A binder for this site had to cover exposed hydrocarbon while accommodating the charges around it. The target, an AraC/XylS-type helix-turn-helix domain protein from Skermanella aerolata, presented leucines and histidines amid lysine, arginines and an aspartate, with loops offering backbone groups for hydrogen bonding. All structures were computed, and each mutation's effect was judged from a prediction of the complex, without any measurement.

The target sequence was: MKQAGGLLNDVTVPTLGVDEMDPPPARGGLAPWQERRAKELMSTHLARQIPLALVAGECRLSVSHFARSFKQCTGKPPHRWLLENRVERAKELLLDPGTSLAEVALDCGFSDQSHFTRVFSRTVGTSPGTWRRIRLQRRPHGCGSSSQSTLCFDNQAVA

The starting design, a 63-residue minibinder, was: MSRQELLEQIKSDVEDDFEYMIFLLYGQMKKNRGDEALRADLREMVGVVERAYREFKEFMARL

This is the structural model for those sequences.
């Protein structure tokens, strides 16, 4: 494209190793392979520190383009998607009354129990300790008072 | 795009950016679990960002 009399069009910079980024689907957002790859990476690394720049790079996108396209495709930006998936994982772990809230927080990739409690409460509407207590009381089998322990789930919420 | 639609897009983008900053700061706290002085500073930074985010939301609610 060197037909313009101006010099603004003289720069063609082929990217090493990049053939062409697929355009987003007609509805905007990510191509199907990009969405699958991003979700796969984030889901398999929920508990780890995965830089979103790495996920974007796997999709052959800049971080900002990835974040916008991901939001168009899923309805939420990737950092919120990741945090909400950590919360869903935490719900599974909370059903084991022997696991402390601090352990659940770390196992799900939160920085600490305070961070976990804040994200969980915002996402679910109740604290993780309260949520656990309500869920276990709804079970007809009961948790079975597992001995003389007076520990309730609220006592296990202490970090 | 109407003015109202533009304002909603700006609001949504800025809220996402606030939440991303908080996400990054908590990521640094996790990465640096052995450095209590740094973690204390990072928690203060989260507090600063959260206060600004709250003020932003209050302003937007008045529009």
């Amino acid at each position: 494209m060197k037909q313009a009399g101006g010099l603004l069009n003289d720069v063609t910079v082929p990217t090493l190793g990049v053939d062409e980024m697929d355009p987003p689907p007609a509805r905007g957002g990510l191509a199907p392979w990009q969405e699958r790859r991003a979700k796969e990476l984030m889901s398999t690394h929920l508990a780890r520190q995965i830089p979103l720049a790495l996920v974007a790079g796997e999709c052959r996108l800049s971080v900002s383009h990835f974040a916008r396209s991901f939001k168009q495709c899923t309805g939420k930006p990737p950092h919120r998607w990741l945090l909400e998936n950590r919360v869903e994982r935490a719900k599974e772990l909370l059903l084991d009354p022997g696991t402390s809230l601090a352990e659940v927080a770390l196992d799900c990739g939160f920085s600490d129990q305070s961070h976990f409690t804040r994200v969980f409460s915002r996402t679910v509407g109740t604290s993780p300790g309260t949520w656990r207590r309500i869920r276990l009381q709804r079970r007809p089998h009961g948790c079975g008072s597992s001995s003389q322990s007076t520990l309730c789930f609220d006592n296990q919420a202490v970090a | 795009m109407s003015r109202q639609e533009l304002l909603e897009q700006i609001k949504s983008d800025v809220e996402d950016d606030f939440e991303y900053m908080i996400f990054l700061l908590y990521g640094q706290m996790k990465k640096n679990r052995g450095d209590e002085a740094l973690r204390a500073d990072l928690r203060e930074m989260v507090g600063v960002v959260e206060r600004a985010y709250r003020e932003f939301k209050e302003f937007m609610a008045r529009l």

The binder's first helix made most of the contacts. Its Tyr20 and Phe23 lay against the target's leucines and His79, flanked by Ser12, Asp16 and Glu19 on one side and Tyr26 and Lys30 on the other. The second helix contributed salt bridges through Arg39, Arg43 and Glu50. Each trial mutated the best design so far, called the parent sequence, and was compared with it. Mutations below always refer to the binder.

Trial 1 changed glycine 27 to arginine and arginine 39 to tyrosine, and the variant ranked far worse. Gly27 had only grazed the target's Gln49, while Arg39 had formed a salt bridge with its Asp112. The variant could not be placed confidently on the target, so its contacts were unknown. Either crowding at position 27 or the lost charge pair could have contributed.

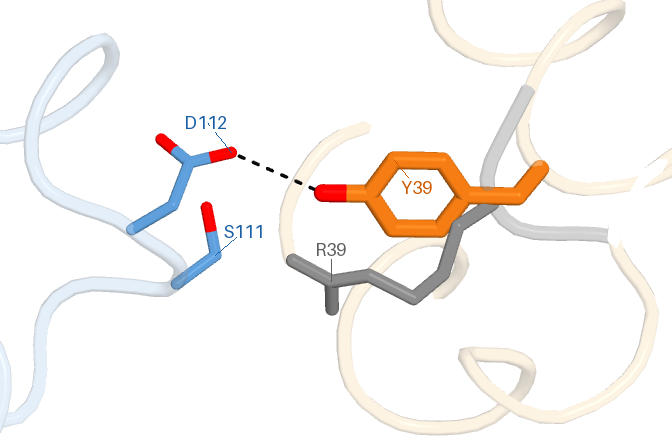
Arginine 39 to tyrosine near Ser111 and Asp112, with the old side chain gray, the new one orange and target residues blue, as in all close-ups. Dashes in these pictures mark polar contacts in a single prediction; a bond that most other predictions lack is treated as absent in the text.

In trial 2, tyrosine 26 to phenylalanine with glutamate 50 to glutamine was predicted to bind far worse. Tyr26 had rested against the target's Ser111 and His115 and hydrogen-bonded to Arg118, which also paired with the binder's Glu50. The mutations removed a hydroxyl and a charge serving the same arginine, and no reliable complex emerged.

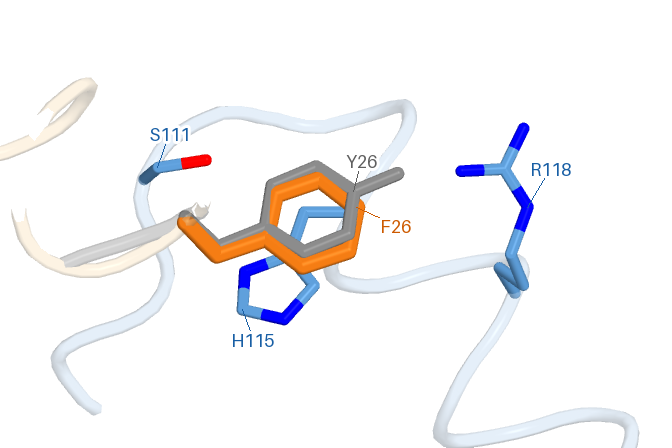
Tyrosine 26 to phenylalanine, overlaid on the parent's pose beside the target's Ser111, His115 and Arg118.

Trial 3 combined lysine 30 to arginine with glutamate 50 to glutamine and also ranked far worse, with an uncertain binding mode. Lys30 had hydrogen-bonded to the target backbone at Ala47 and Gly109, close to the like charge of Arg86. Arginine kept that positive charge, but its effect could not be separated from the change at position 50.

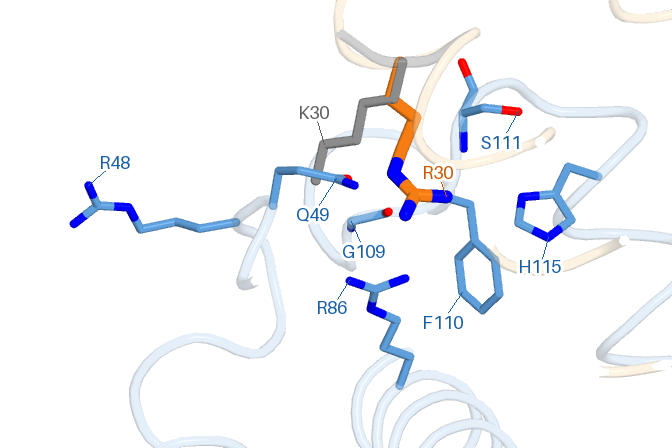
Lysine 30 to arginine, overlaid on the parent's pose near the target's Gln49, Arg86, Gly109 and Ser111.

Aspartate 16 to serine, alone in trial 4, made predicted binding far worse. Asp16 had formed a salt bridge with the target's Lys71, touched Pro77 and shared a backbone hydrogen bond with His79. Serine is shorter and neutral, so losing the charge pair plausibly explained why the model no longer settled on a pose.

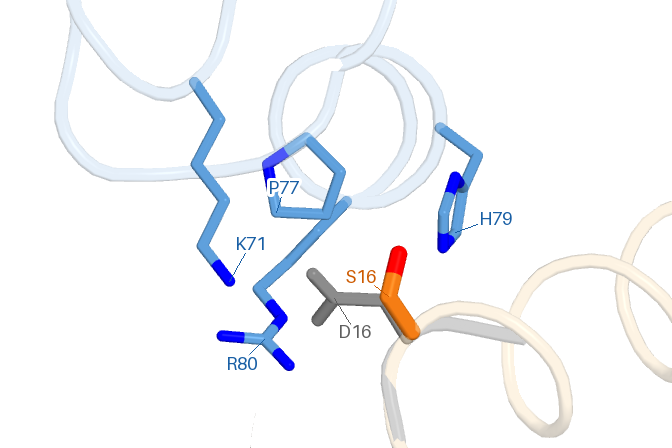
Aspartate 16 to serine, overlaid on the parent's pose with the target's Lys71, Pro77, His79 and Arg80.

Trial 5, glutamate 19 to arginine, ranked far worse. Glu19 had paired with the target's Arg80 and Arg122. No dependable pose remained, probably because reversing the charge replaced attraction with repulsion.

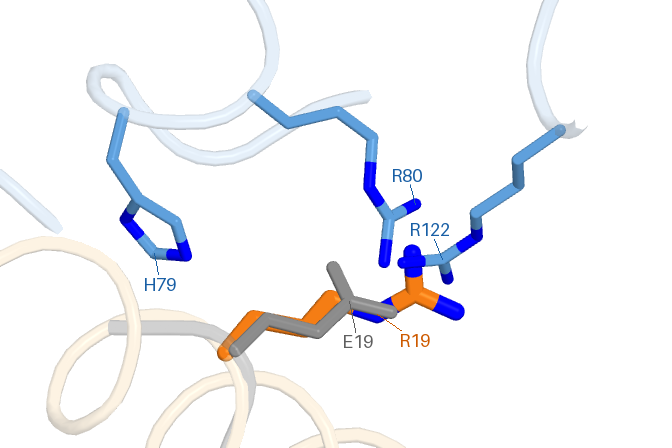
Glutamate 19 to arginine, overlaid on the parent's pose near the target's Arg80 and Arg122.

With alanine 37 to glutamate, trial 6 ranked about level with the parent sequence and was not kept. Neither side chain at this second-helix position made lasting contact with the target, so the added charge had no evident partner there.

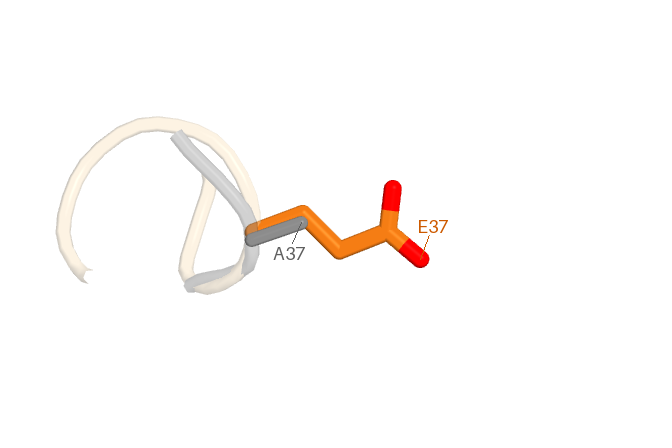
Alanine 37 to glutamate, with no target residue close enough to draw.

Trial 7 made glutamate 50 to glutamine by itself, and it was predicted to bind far worse, without a convincing pose. Glutamine has nearly the shape of glutamate but cannot form its salt bridge with the target's Arg118, which pointed to the charge as essential. This mutation alone was enough to account for trials 2 and 3, leaving their other mutations unjudged.

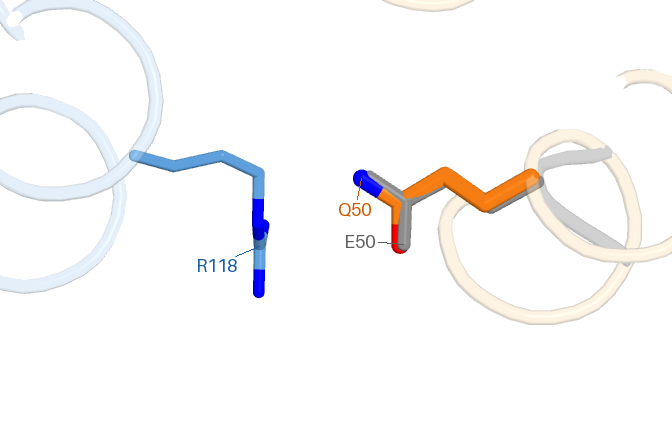
Glutamate 50 to glutamine, overlaid on the parent's pose beside the target's Arg118.

Trial 8 paired tyrosine 26 to serine with lysine 30 to tyrosine and ranked about the same. Ser26 lost the hydrogen bond to the target's Arg118 and only brushed Ser111 and His115. Tyr30, however, lay against Gln49, Leu106, Gly109 and Ser111 and hydrogen-bonded to the Leu106 backbone, while the binder's Lys31 gained contact with Gln49. The new ring, together with removal of the charge near Arg86, may have compensated for the ring lost. The parent sequence was retained.

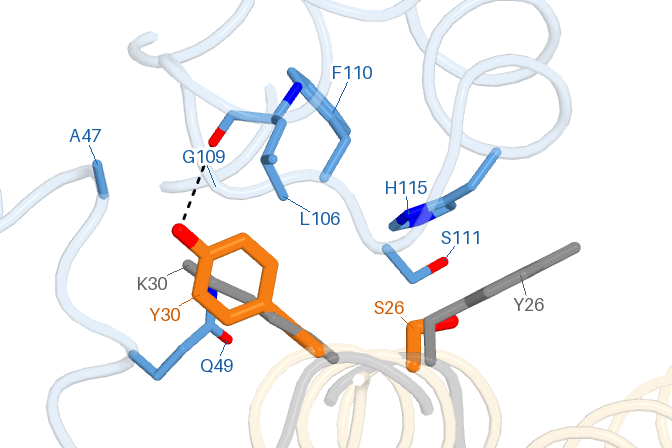
Tyrosine 26 to serine and lysine 30 to tyrosine, with target residues including Gln49, Leu106, Ser111 and His115.

Methionine 29 to tyrosine with arginine 39 to threonine ranked worse in trial 9. Tyr29 packed against the target's Ser111, which methionine had scarcely reached, but Thr39 gave up the salt bridge to Asp112 and found no replacement. The lost charge pair may have outweighed the added packing, although neither mutation was tried alone.

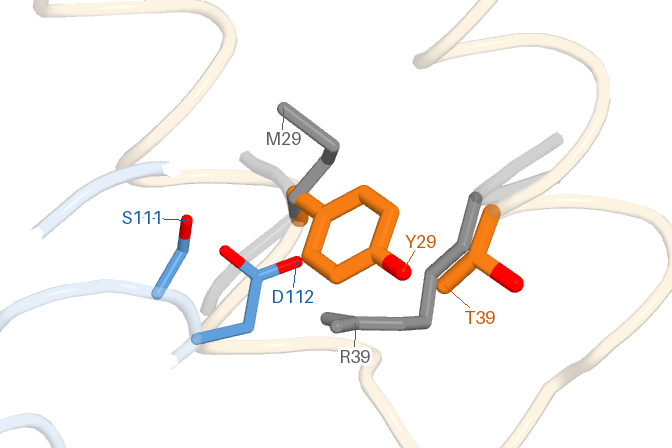
Methionine 29 to tyrosine and arginine 39 to threonine, with the target's Ser111 and Asp112.

Trial 10 introduced glutamate 19 to leucine and glutamate 50 to methionine, and predicted binding was far worse. The variant had no trustworthy pose. Nonpolar side chains could not replace the salt bridges to the target's Arg80, Arg122 and Arg118, consistent with trials 5 and 7.

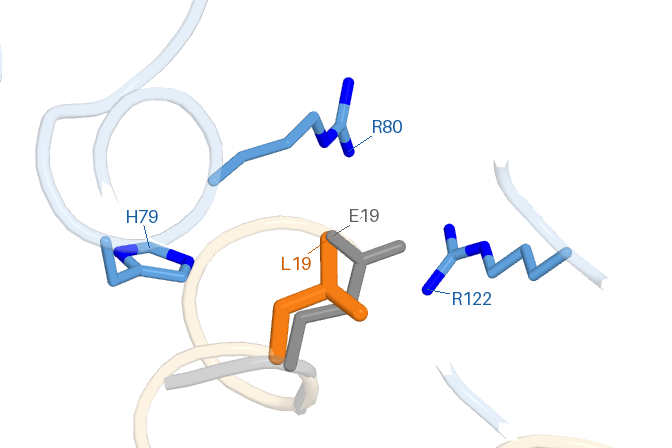
Glutamate 19 to leucine, overlaid on the parent's pose near the target's His79, Arg80 and Arg122.

In trial 11, tyrosine 20 to glutamate with arginine 43 to glutamate ranked far worse, leaving the binder's placement uncertain. Tyr20 had covered the target's Leu52 and His79, and Arg43 had paired with Asp112. A carboxylate is poorly suited both to covering a leucine and to facing an aspartate, so either mutation could have been responsible.

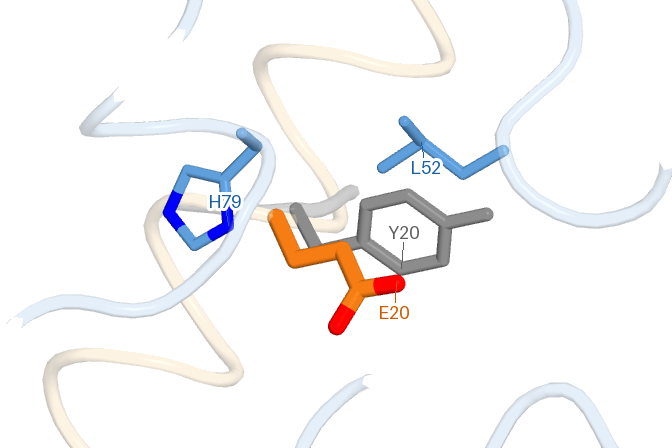
Tyrosine 20 to glutamate, with the target's Leu52 and His79.

Aspartate 13 to asparagine and tyrosine 26 to histidine, in trial 12, were together predicted to bind far worse. Asp13 had only skimmed the target's Lys71, though its charge may still have helped. Histidine might not have reproduced tyrosine's packing or its reach to Arg118. With no well-defined complex, the cause stayed open, especially since trial 8 had tolerated losing Tyr26 alongside a new Tyr30.

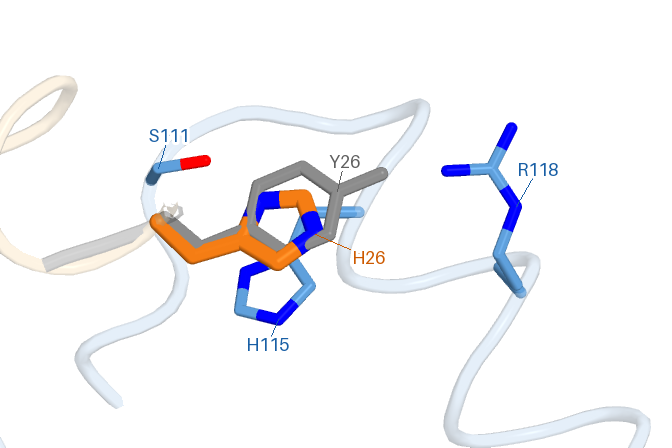
Tyrosine 26 to histidine, overlaid on the parent's pose with the target's Ser111, His115 and Arg118.

Trial 13 changed glutamate 8 to arginine and alanine 52 to methionine, and it ranked better. Neither position, in the first and second helix respectively, touched the target consistently before or after, so the contacts did not explain the gain. Both mutations were carried into the new parent sequence.

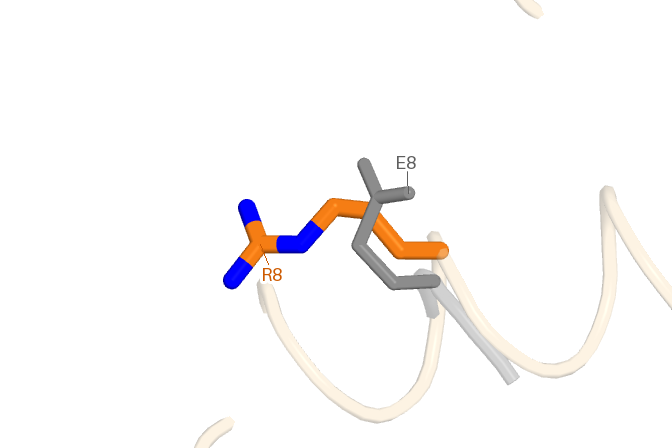
Glutamate 8 to arginine, with no target residue within drawing range.

Lysine 31 to arginine left the ranking essentially unchanged in trial 14 and was not adopted. Where lysine had made no stable contact, Arg31 packed against the target's Gln49 and hydrogen-bonded to its backbone. Meanwhile, the binder's Lys30 lost its packing on Gly109 and Arg43 lost its salt bridge to Asp112, perhaps cancelling the benefit.

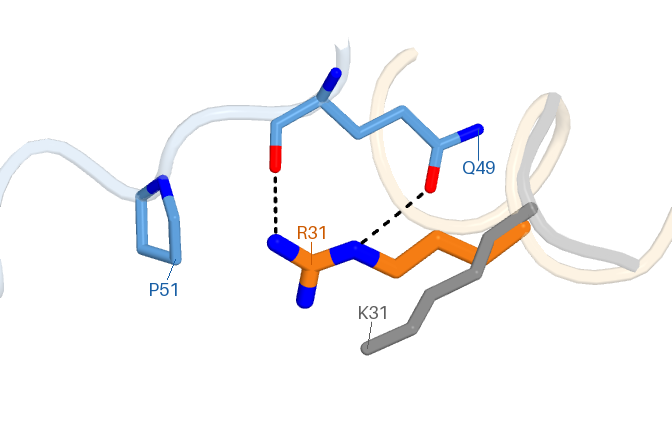
Lysine 31 to arginine beside the target's Gln49 and Pro51.

Trial 15, aspartate 13 to threonine with phenylalanine 23 to lysine, ranked far worse and yielded no credible pose. Phe23 had nestled against the target's His79, Leu82 and Leu83, whereas Asp13 had been marginal at Lys71. Putting a charge into that hydrophobic patch was the likelier cause, although this trial could not isolate it.

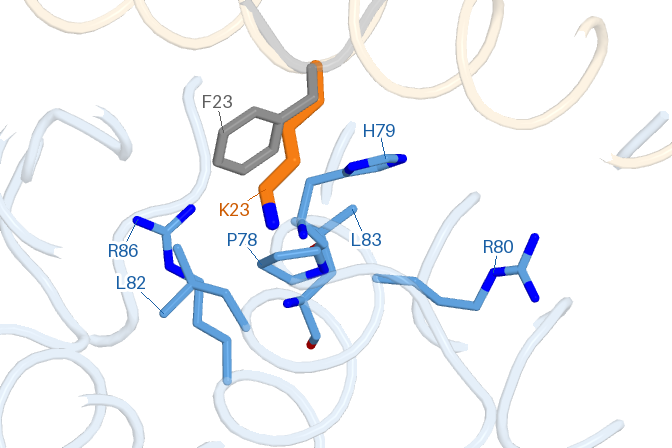
Phenylalanine 23 to lysine, overlaid on the parent's pose among target residues including His79, Leu82, Leu83 and Arg86.

In trial 16, lysine 30 to alanine was predicted to bind better. The lysine's hydrogen bonds to the target backbone at Ala47 and Gly109 disappeared, but so did its positive charge near Arg86. Ala30 packed against Gln49 and Ser111, and the binder's loop residue Arg33 gained a hydrogen bond to the Phe110 backbone. Relief of repulsion and a closer fit apparently outweighed the lost bonds. This variant became the parent sequence.

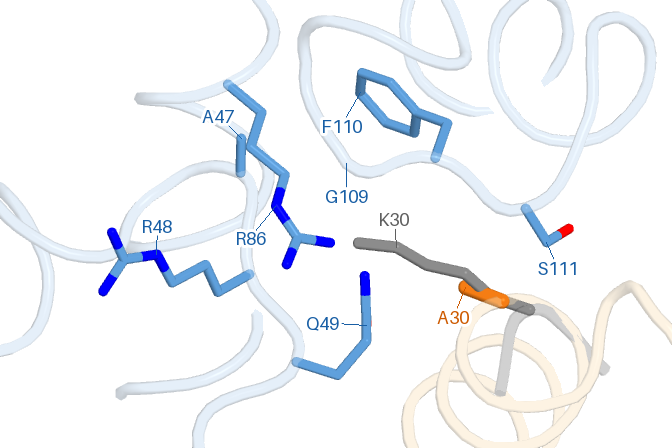
Lysine 30 to alanine, with target residues including Ala47, Gln49, Arg86, Phe110 and Ser111.

Trial 17, aspartate 17 to alanine, ranked about the same and was set aside. Neither residue engaged the target persistently, unlike the neighbouring Asp16. The binder's Arg33 picked up a hydrogen bond to the target's Ser111 backbone, without evident benefit.

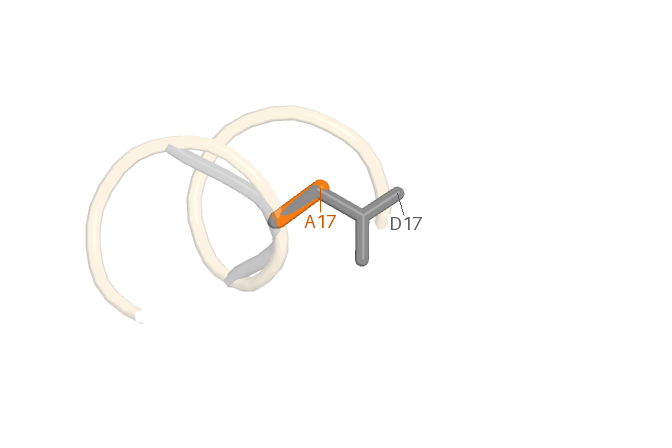
Aspartate 17 to alanine, with no target residue near enough to show.

Lysine 31 to arginine and alanine 37 to glutamate, combined in trial 18, made little difference to predicted binding. Lys31 already touched the target's Gln49 in this parent sequence, and arginine added a hydrogen bond to that residue's backbone. Position 37 remained out of contact, and neither mutation was kept.

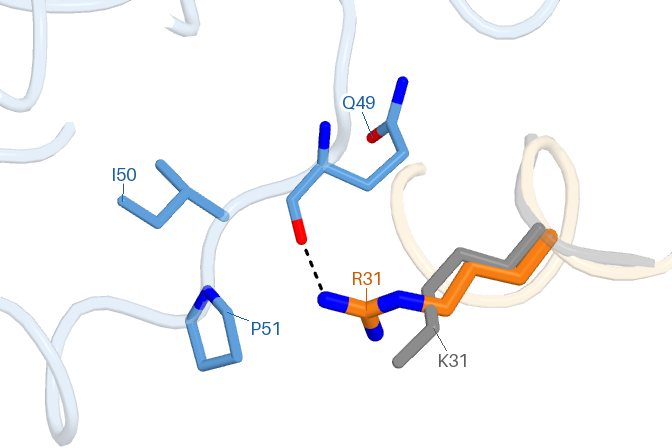
Lysine 31 to arginine with the target's Gln49, Ile50 and Pro51.

Valine 46 to isoleucine ranked on a par with the parent sequence in trial 19 and was not retained. This conservative second-helix mutation made no regular target contact before or after. The binder's Tyr26 lost its packing against the target's Ser111, apparently at little cost.

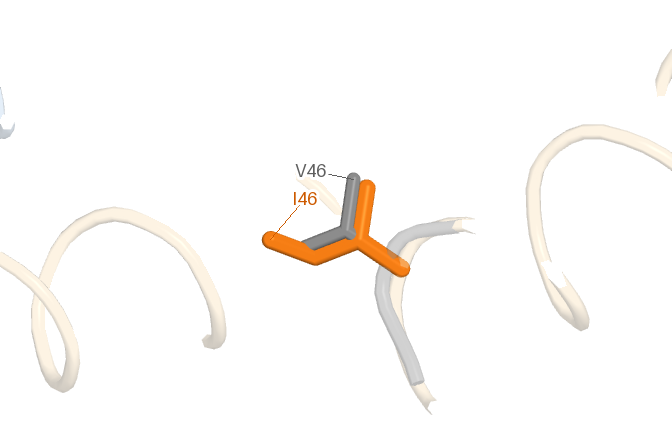
Valine 46 to isoleucine, with no target residue close enough to appear.

The best design overall came from trial 16 and carried glutamate 8 to arginine, alanine 52 to methionine and lysine 30 to alanine. It ranked far better than the starting design, and its interface was predicted with confidence.

Its sequence was: MSRQELLRQIKSDVEDDFEYMIFLLYGQMAKNRGDEALRADLREMVGVVERMYREFKEFMARL

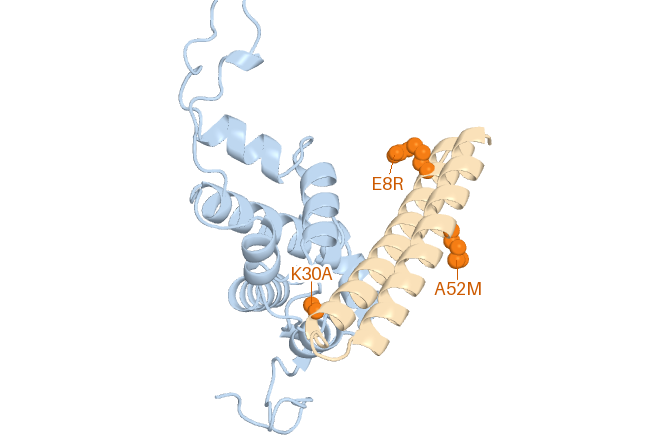
The whole final complex, with the target pale blue, the binder pale orange and side chains that differ from the start as orange spheres.

The predictions favored a binder with an aromatic centre and acidic flanks. The clearest requirements, each supported by a single mutation, were the binder's Asp16 facing the target's Lys71, Glu19 facing Arg80 and Glu50 facing Arg118. Between them, Tyr20 and Phe23 covered the target's Leu52, His79, Leu82 and Leu83. Charged replacements for these rings ranked far worse, though only in paired mutations. The binder's Tyr26 suited the target's His115 and Arg118, and its loss was tolerated only when tyrosine appeared at position 30.

At binder position 30, the predictions favored small, neutral alanine over lysine, with Lys31 and Arg33 contacting the neighbouring target loops. Arg8 and Met52 were favored as a pair, for reasons the contacts did not reveal. The salt bridges to the target's Asp112 were not among the final contacts, although variants replacing the binder's Arg39 or Arg43 had all ranked lower in paired mutations. The changes to avoid, on this computed evidence, were neutralizing or reversing the key acidic residues, putting charge on the leucine patch and placing a positive side chain beside the target's Arg86.